The site addressed here posed a problem of mixed chemistry: acidic and basic side chains lay among aromatic and aliphatic ones, across a set of strands bordered by loops and a helix. A binder had to accommodate both kinds of charge while covering the nonpolar surface between them. The target was a SWIM-type domain-containing protein from Rotaria sp. Silwood2, and the binder was an antibody Fv.

Target sequence: MFIIGLALFYGYEILLHGIHLLKHTNRLVLYRTNEIIPRRLYQFRANKNQVPVYTLSSSNFCTCSFYKEHILNRQDYFACPHNIAIKLHEQIFKLNNDIEIETFDVSHEYIIDKMTKLIEQSCETE

Starting binder: VH: QVQLQQSGADLVRPGASVKLSCTASGFTYTDYNIHWVKQRPEQGLEWIGRINLEYGRPKYAPKFQDKATLTADTSSNTAYLQLSSLTSEDTAVYYCGRKLGSISWGQGTTLTVSS VL: DIVMTQSQKLMSTSVGDRVSITCKASQIIEENLAWYQQKPGQSPKPLIYLASPRDTGVPDRFTGSGSGTDFTLTINNVQSDDLADYFCLQLYSLPYTFGAGTKLELK

Structure prediction before any mutation:
Amino acid sequence: MFIIGLALFYGYEILLHGIHLLKHTNRLVLYRTNEIIPRRLYQFRANKNQVPVYTLSSSNFCTCSFYKEHILNRQDYFACPHNIAIKLHEQIFKLNNDIEIETFDVSHEYIIDKMTKLIEQSCETE
Amino acid sequence: QVQLQQSGADLVRPGASVKLSCTASGFTYTDYNIHWVKQRPEQGLEWIGRINLEYGRPKYAPKFQDKATLTADTSSNTAYLQLSSLTSEDTAVYYCGRKLGSISWGQGTTLTVSS
Amino acid sequence: DIVMTQSQKLMSTSVGDRVSITCKASQIIEENLAWYQQKPGQSPKPLIYLASPRDTGVPDRFTGSGSGTDFTLTINNVQSDDLADYFCLQLYSLPYTFGAGTKLELK
């Protein structure tokens, strides 16, 4: 029921890819501030020669190529599979704890600077 | 602000078991993981494992998987490190710590295993 | 396991000097490195997290730099109170691993 609602809003294909990322990732990291309402930055850590992917829980931003192509340029999707994955994780974590997350508490200044740099890099043209 | 209070120094015989405690005080909206490390003068610092005070689910370094058992008591905000089949190699200072960017440690517990 | 190497075990310095302590990771760990100070009989005191930000109460003369595999802790204007052991710690993947330490002593 909750999953069906997400599928209607974000699309079944993107939701299924998000679920697949959760089931096959073992390297999910959370950077958060120590605030009443914390800022949260998620990282899908890369294996060896791959670039890590960063996404936010508070928006649909992501550093992946899907975000750049389909959300930023074409504007034909609402969220990428990475962003859907962390939103599902936040709900599923309370119900089923199959996924391990490493958490780093960071300063507000650190996370804002990091987010700013990631956004700037994502907006660069070729 | 979170403070960690560790149990006092202990002297034990080889072959015995010991249970060290680490009580968290002070509230935060952040991480409930408690990390444990072992320090010996010639071996430096070694990460033993971590446990979540809310959910449990301990993780261990492979070296300590058969030596250490991590448990937690959510009602008292206390993490426990149990060490079994003690030998002289287990003589060390043991720290518990909480990750706040880096890991912040308690005062340490000295364990002496003497034959 | 990720091996953290501090090539200098002992460094001799004078008050007022600038000292650089290095730490090298056996694989890329991004900026997931912390620096600690430890004096005899005390628990390790955090200095730097995520390679460069200082922990609360750490003086400006302590600076951290580096990313990837090569990291440096720089102590400007060394004070007598800075004579201690210094360790790096990688927080990139479990098991977390420490450098062997660098002892800073007065000439």
């Amino acid at each position: 029921m909750f999953i069906i609602g997400l599928a209607l809003f974000y699309g079944y294909e993107i939701l299924l890819h998000g679920i697949h990322l959760l089931k096959h990732t073992n390297r999910l990291v959370l950077y958060r501030t120590n605030e009443i309402i914390p800022r949260r930055l998620y990282q899908f850590r890369a294996n060896k020669n791959q670039v890590p992917v960063y996404t936010l829980s508070s928006s649909n931003f992501c550093t992946c190529s899907f975000y750049k192509e389909h959300i930023l340029n074409r504007q034909d999707y609402f969220a990428c599979p990475h962003n859907i994955a962390i939103k599902l994780h936040e709900q599923i974590f309370k119900l089923n704890n199959d996924i391990e997350i490493e958490t780093f508490d960071v300063s507000h200044e650190y996370i804002i600077d990091k987010m700013t740099k990631l956004i700037e890099q994502s907006c660069e043209t070729e | 602000q979170v403070q960690l209070q560790q149990s006092g120094a202990d002297l034990v015989r080889p072959g015995a078991s010991v249970k060290l405690s680490c009580t968290a005080s002070g509230f935060t909206y952040t991480d409930y993981n408690i990390h444990w490390v072992k320090q010996r003068p010639e071996q430096g610092l070694e990460w033993i494992g971590r446990i979540n005070l809310e959910y449990g689910r301990p993780k261990y370094a492979p070296k300590f998987q058969d030596k250490a058992t991590l448990t937690a008591d959510t009602s008292s905000n206390t993490a426990y490190l149990q060490l079994s089949s003690l030998t002289s190699e287990d003589t060390a200072v043991y720290y518990c710590g909480r990750k706040l960017g880096s890991i912040s440690w308690g005062q340490g517990t000295t364990l002496t295993v003497s034959s | 396991d990720i091996v953290m190497t501090q090539s200098q075990k002992l460094m001799s310095t004078s008050v007022g000097d600038r000292v650089s302590i290095t730490c090298k990771a056996s694989q890329i760990i991004e900026e997931n490195l912390a620096w600690y100070q430890q004096k005899p009989g005390q628990s390790p005191k955090p200095l730097i997290y995520l390679a460069s930000p200082r922990d609360t109460g750490v003086p400006d003369r302590f600076t951290g730099s580096g990313s990837g595999t090569d990291f440096t802790l720089t102590i400007n204007n060394v004070q007598s109170d800075d004579l201690a052991d210094y360790f790096c710690l990688q927080l990139y993947s479990l098991p977390y691993t420490f450098g062997a330490g660098t002892k800073l002593e007065l000439k």

All structures, and all judgments of whether a mutation strengthened, weakened or maintained binding, came from computation rather than measurement. Heavy- and light-chain residues carry the prefixes H: and L:, target residues carry none, and numbering is sequential along each chain. Each variant was built on, and compared with, the best design so far, termed the incumbent.

With L:Tyr92Ser, in CDR-L3, the binder likely ranked far below the incumbent, which at this point was the starting design. The tyrosine had hydrogen-bonded to Arg27 and lain against Arg45, to which its backbone also bonded. The variant gave no reliable pose, but a serine was presumably too small to replace an aromatic ring beside these long, flat-ended side chains.

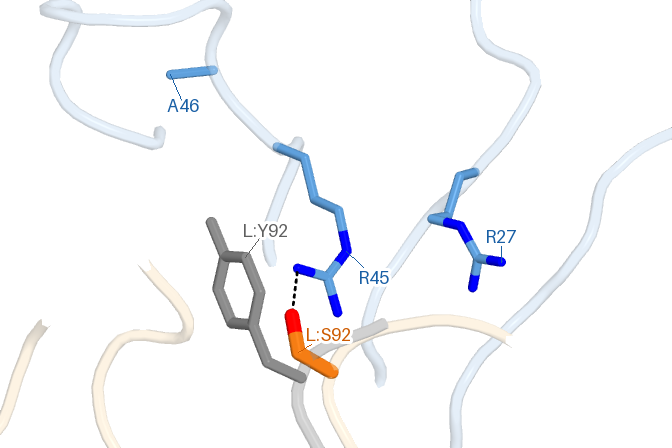
L:Tyr92Ser beside Arg27, Arg45 and Ala46, with the old side chain in gray, the new one in orange and target residues in blue. These views use one predicted model apiece and draw its polar contacts as dashes; only those that persist from model to model count as bonds in the text.

Incorporating L:Tyr92Gly and L:Leu94Ile together was predicted to reduce affinity. Glycine removed the ring next to Arg45, while isoleucine moved the branch point of a CDR-L3 side chain that had rested on Glu102. The complex could not be modelled with confidence, and this variant alone could not apportion the loss.

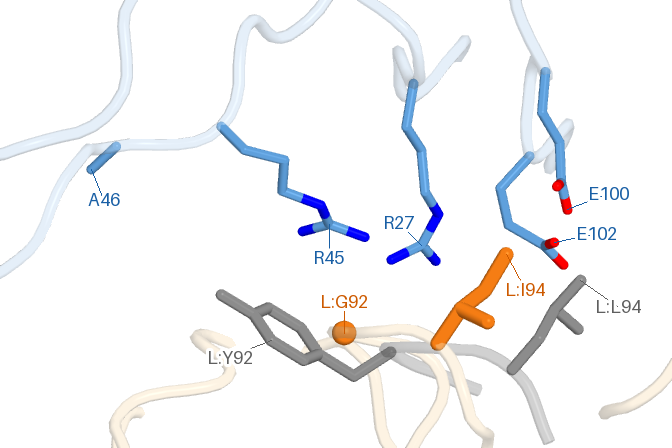
L:Tyr92Gly and L:Leu94Ile with Arg27, Arg45, Ala46, Glu100 and Glu102.

For the binder carrying H:Asp31Ser, in CDR-H1, the predicted association was on par with the incumbent. The aspartate had only grazed Arg32, Thr103 and Asp105, and the serine grazed Arg32 alone. Neighboring H:Tyr29 and H:Thr30 gained contacts with Asn34, to no evident benefit, and the mutation was not retained.

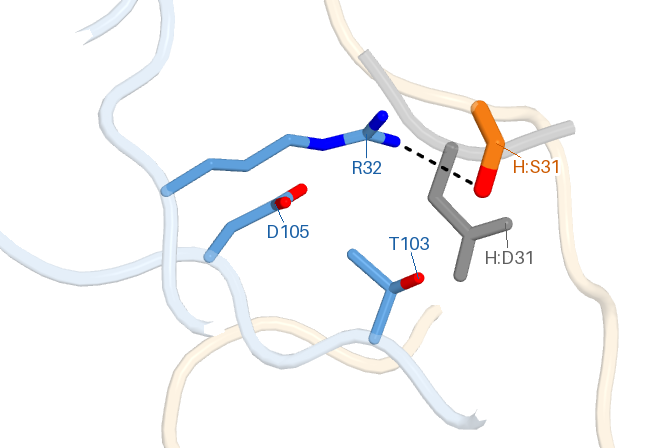
H:Asp31Ser near Arg32, Thr103 and Asp105.

With L:Tyr92Arg, the binder likely ranked below the incumbent. No dependable pose emerged. Arginine offered length and a planar end group, which may explain why it cost less than serine, but it gave up the ring and brought a positive charge toward Arg27 and Arg45.

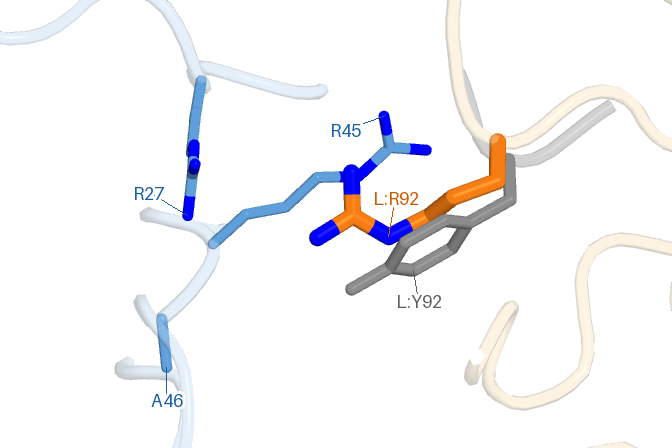
L:Tyr92Arg beside Arg27, Arg45 and Ala46.

Incorporating L:Tyr92Gly on its own was predicted to reduce affinity sharply. As with serine, the likely cause was the loss of a large side chain against Arg45. The milder decline of the earlier double mutant suggested some compensation by L:Leu94Ile, although neither variant yielded a pose firm enough to show how.

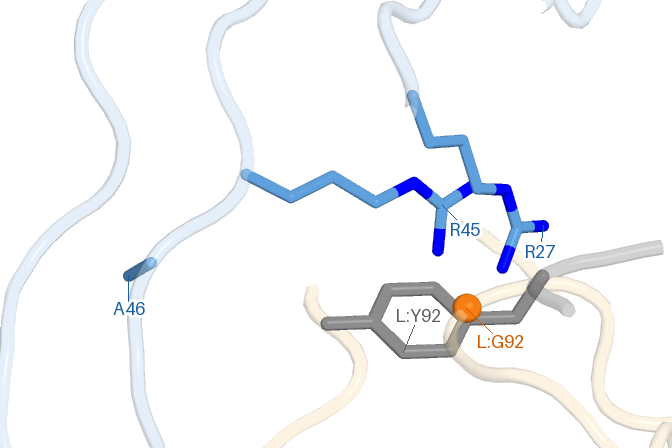
L:Tyr92Gly with Arg27, Arg45 and Ala46.

For the binder carrying H:Gly101Ser, in CDR-H3, the modelled association was favored over the incumbent. Glycine had formed a backbone-to-backbone hydrogen bond with Asp105, and serine likewise bonded to the Asp105 backbone, while H:Tyr29 lost its contact with Ile36. A small hydroxyl side chain plausibly suited the exposed peptide groups of this strand, and it may also have stiffened the loop. This variant became the incumbent.

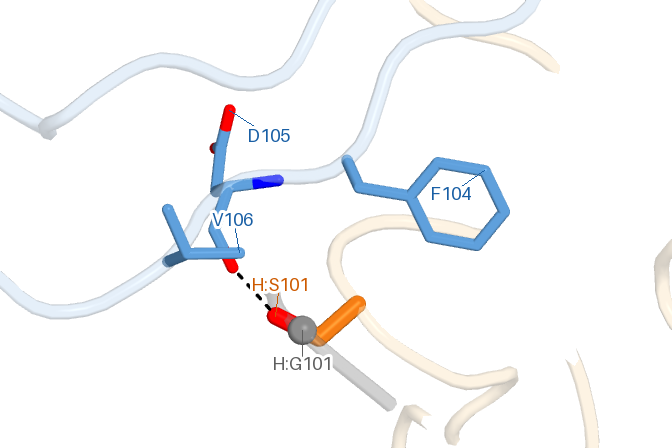
H:Gly101Ser next to Phe104, Asp105 and Val106.

With H:Asn52Arg and H:Leu100Asn, the binder likely ranked above the incumbent. In CDR-H2, the asparagine had made no persistent contact, whereas the arginine reached Glu100, placing a basic group near an acid. In CDR-H3, a leucine pressed against Asp105 gave way to a polar residue that only brushed Thr103, Phe104 and Asp105. Elsewhere, L:Glu30 gained a hydrogen bond to Tyr54 and the L:Leu91 backbone one to Arg45, while the contacts of L:Leu50 with Phe104 and L:Pro53 with Tyr110 lapsed. Both mutations seemed to suit an acidic neighborhood, but neither was tested alone. They were carried forward together.

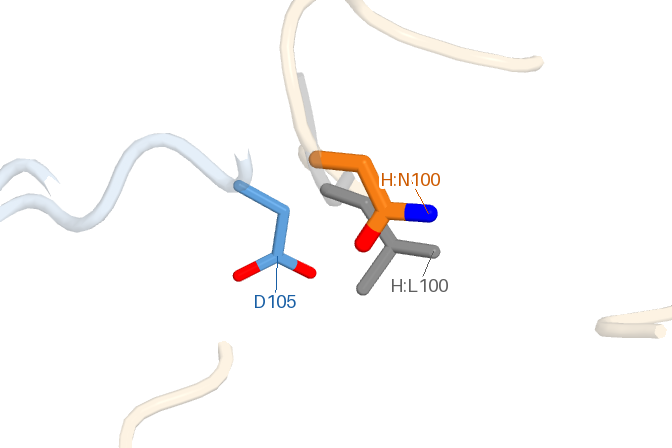
H:Leu100Asn beside Asp105.

Incorporating H:Tyr55Trp, in CDR-H2, was not expected to alter affinity. Either ring lay against Asn97 in a target loop, and the larger indole found no additional partner. Tyrosine was kept.

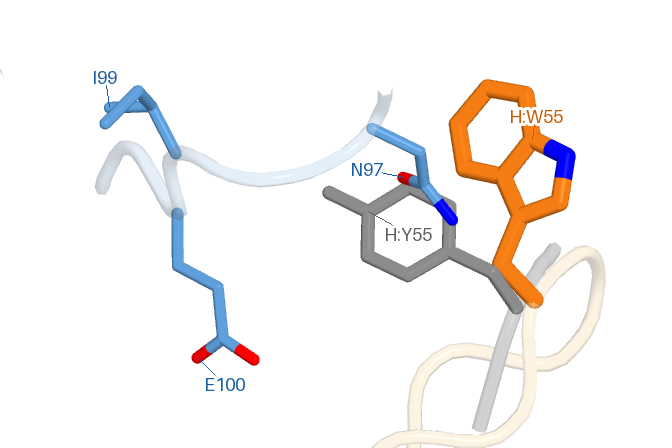
H:Tyr55Trp near Asn97, Ile99 and Glu100.

For the binder carrying H:Asp31Glu, the computed association was comparable to that of the incumbent. By this stage the aspartate formed a salt bridge with Arg32, and the longer glutamate reproduced it. L:Leu50 regained contact with Phe104, without an evident advantage, and the incumbent stood.

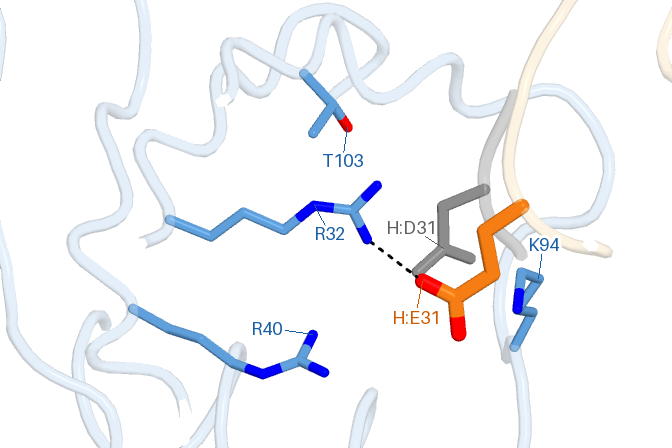
H:Asp31Glu with Arg32, Arg40, Lys94 and Thr103.

With L:Glu31Phe, in CDR-L1, the binder likely ranked far below the incumbent. The glutamate had engaged the target helix through a hydrogen bond to Tyr110 and a salt bridge with Lys114. Phenylalanine could form neither and found no stable contact of its own. New packing of L:Glu30 on Pro52 did not compensate, suggesting that the helix called for a charged, hydrogen-bond-accepting partner.

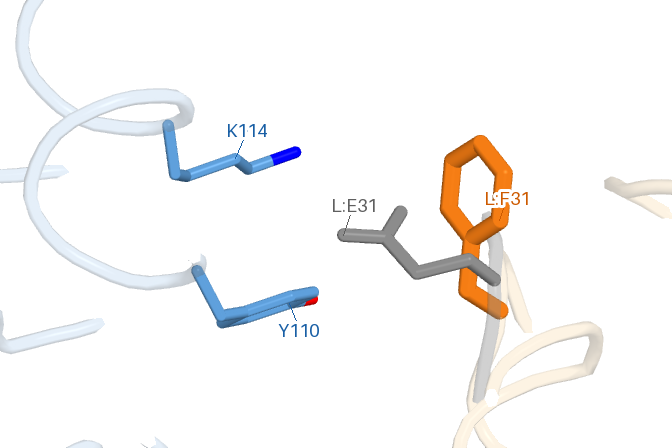
L:Glu31Phe near Tyr110 and Lys114.

Incorporating L:Asn32Tyr, also in CDR-L1, was predicted to boost affinity. The asparagine had hydrogen-bonded to Tyr31 and Arg45. The tyrosine kept a bond to Tyr31, formed another to Gln43, and packed against Val29, Tyr31 and Phe104. It thus appeared to cover a nonpolar patch that the shorter amide had left underused, while still satisfying the polar groups around it.

The surrounding contacts shifted as well. L:Leu50 and L:Pro53 returned to Phe104 and Tyr110, respectively, and L:Glu31 switched its hydrogen bond from Tyr110 to Tyr31. The H:Asp31 salt bridge and the bond from L:Glu30 to Tyr54 were lost. This variant became the incumbent.

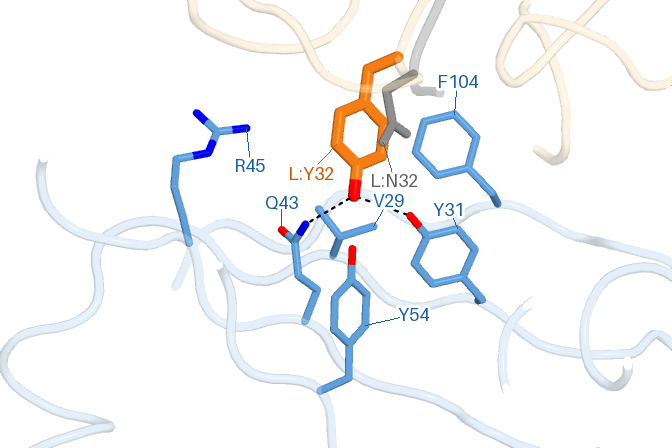
L:Asn32Tyr among Val29, Tyr31, Gln43, Arg45, Tyr54 and Phe104.

For the binder carrying the framework mutation L:Tyr49Phe, the predicted association matched that of the incumbent. Both rings made only glancing contact with Asp105 and Val106, so the hydroxyl apparently contributed little. H:Asp31 recovered its salt bridge with Arg32 and H:Lys59 settled against Glu100, but the mutation was not adopted.

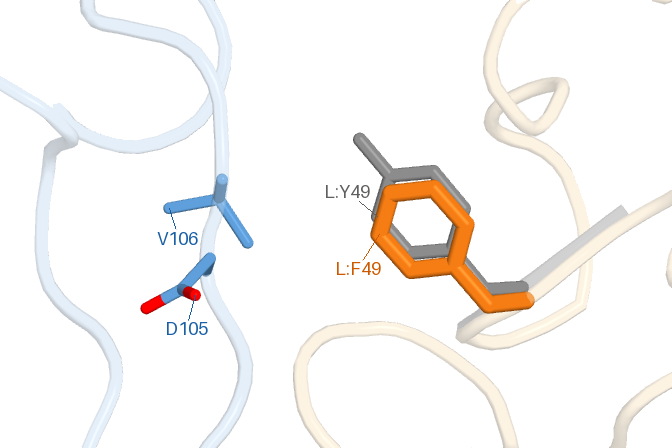
L:Tyr49Phe near Asp105 and Val106.

With L:Leu91Phe, in CDR-L3, the binder likely ranked below the incumbent. Both residues packed against Phe104, but the backbone hydrogen bond to Arg27 disappeared. H:Lys99 also lost its bond to the Thr103 backbone and its own contact with Phe104. New hydrogen bonds from H:Asn100 to Asp105 and from L:Glu31 to Tyr110 did not offset this. The ring may have disturbed an arrangement in which both antibody chains shared Phe104.

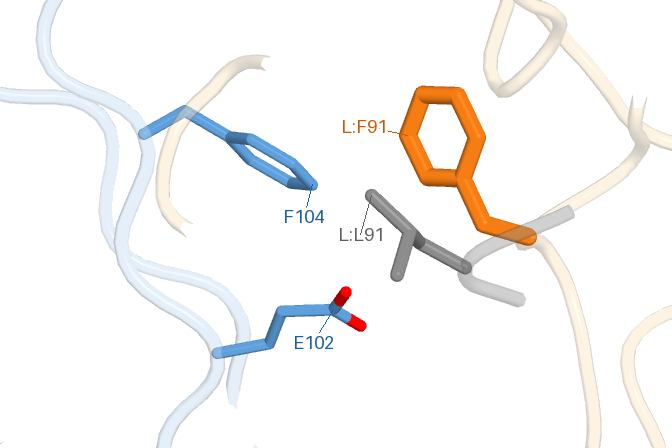
L:Leu91Phe beside Glu102 and Phe104.

Incorporating L:Tyr96Asn, in CDR-L3, was predicted to leave affinity essentially unchanged. The tyrosine had hydrogen-bonded to Glu102, whereas the shorter asparagine made no lasting target contact. That bond appeared dispensable, perhaps because H:Lys99 already paired with the same carboxylate. The incumbent was retained.

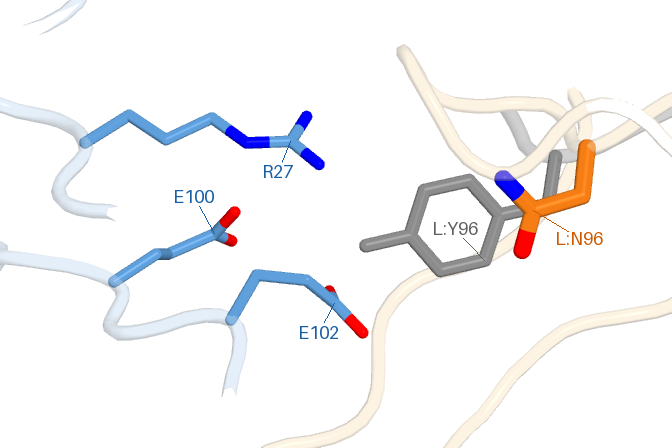
L:Tyr96Asn with Arg27, Glu100 and Glu102.

For the binder carrying L:Glu30Thr, in CDR-L1, the modelled association was disfavored relative to the incumbent. The glutamate had hydrogen-bonded to Gln43, and the threonine did not engage the target consistently. It was probably too short to span the gap, and it also removed a negative charge from the vicinity of Arg45.

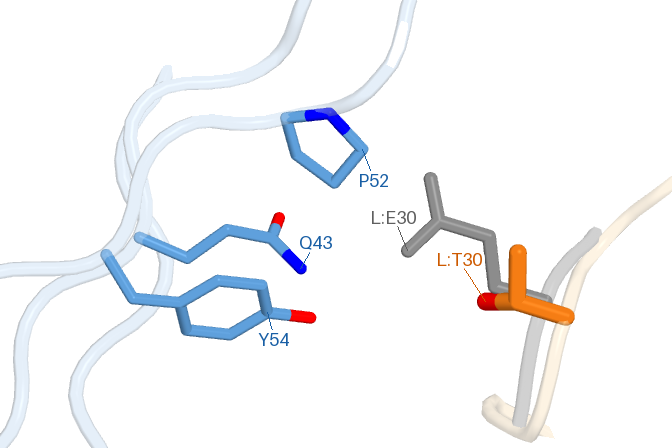
L:Glu30Thr near Gln43, Pro52 and Tyr54.

With L:Leu91Lys and L:Tyr92Phe, the binder likely ranked below the incumbent. The lysine exchanged packing on Phe104 for a salt bridge with Glu102. The phenylalanine still lay against Arg45 but lost the backbone hydrogen bond to it, and both positions kept their backbone bonds to Arg27. L:Glu30 gained a salt bridge with Arg45, and L:Tyr49 a bond to the Asp105 backbone. As with L:Leu91Phe, however, H:Lys99 lost its contacts with Thr103 and Phe104. This recurrence pointed toward position 91, although the two mutations were not separated.

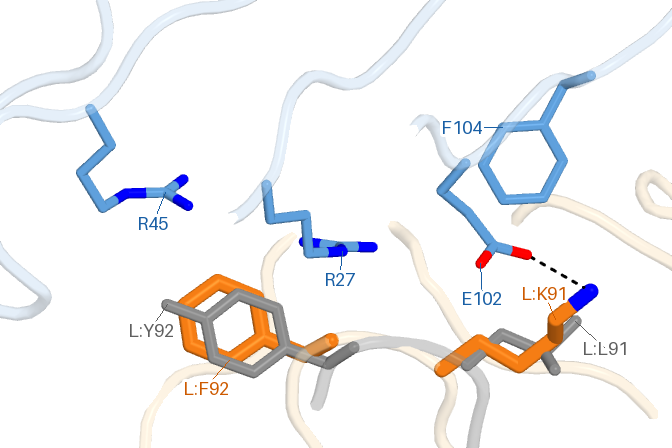
L:Leu91Lys and L:Tyr92Phe with Arg27, Arg45, Glu102 and Phe104.

Incorporating H:Asn33Thr, in CDR-H1, was not expected to change affinity. Neither residue maintained contact with the target. H:Arg52 acquired a hydrogen bond to the Ile101 backbone, with no apparent gain, and the mutation was set aside.

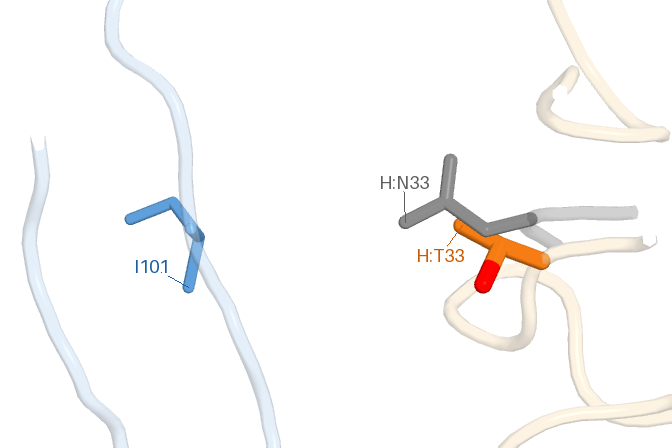
H:Asn33Thr with Ile101.

The best design overall therefore combined H:Asn52Arg, H:Leu100Asn, H:Gly101Ser and L:Asn32Tyr. Its predicted binding ranked far above that of the starting design, and its interface was modelled with confidence.

Final binder: VH: QVQLQQSGADLVRPGASVKLSCTASGFTYTDYNIHWVKQRPEQGLEWIGRIRLEYGRPKYAPKFQDKATLTADTSSNTAYLQLSSLTSEDTAVYYCGRKNSSISWGQGTTLTVSS VL: DIVMTQSQKLMSTSVGDRVSITCKASQIIEEYLAWYQQKPGQSPKPLIYLASPRDTGVPDRFTGSGSGTDFTLTINNVQSDDLADYFCLQLYSLPYTFGAGTKLELK

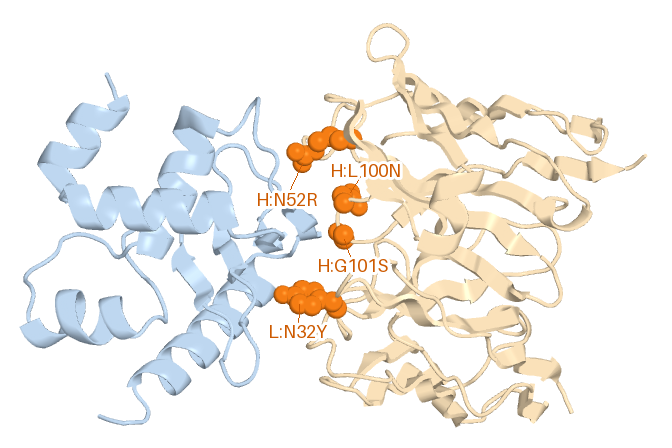
The final complex, with the target in pale blue, the binder in pale orange and side chains that differ from the start as orange spheres.

Taken together, the predictions favored a compact nonpolar core surrounded by matched polar groups. At the center, tyrosine at L:32 covered Val29, Tyr31 and Phe104 while hydrogen-bonding at the rim. Leucine at L:91 shared Phe104 with H:Lys99, and L:Leu50 added packing on Tyr31, Phe104 and Tyr110. Tyrosine was preferred at L:92, against Arg45. Glutamates were favored at L:30 and L:31, where they reached Gln43 and Lys114, respectively.

Along the acidic stretch from Glu100 to Asp105, the preferred design presented basic and small polar residues. H:Arg50 and H:Lys99 formed salt bridges with Glu100 and Glu102, though neither was varied, and serine at H:101 bonded to the Asp105 backbone. H:Arg52 and H:Asn100 were supported only as a pair, and the arginine was not among the contacts of the final model. Positions H:31, H:33, H:55, L:49 and L:96 tolerated the substitutions tried.

The predictions argued against small or basic residues at L:92, against replacing either CDR-L1 glutamate with a short or nonpolar side chain, and against an aromatic ring, and possibly a lysine, at L:91. New hydrogen bonds or salt bridges did not rescue variants in which the shared packing around Phe104 was disrupted.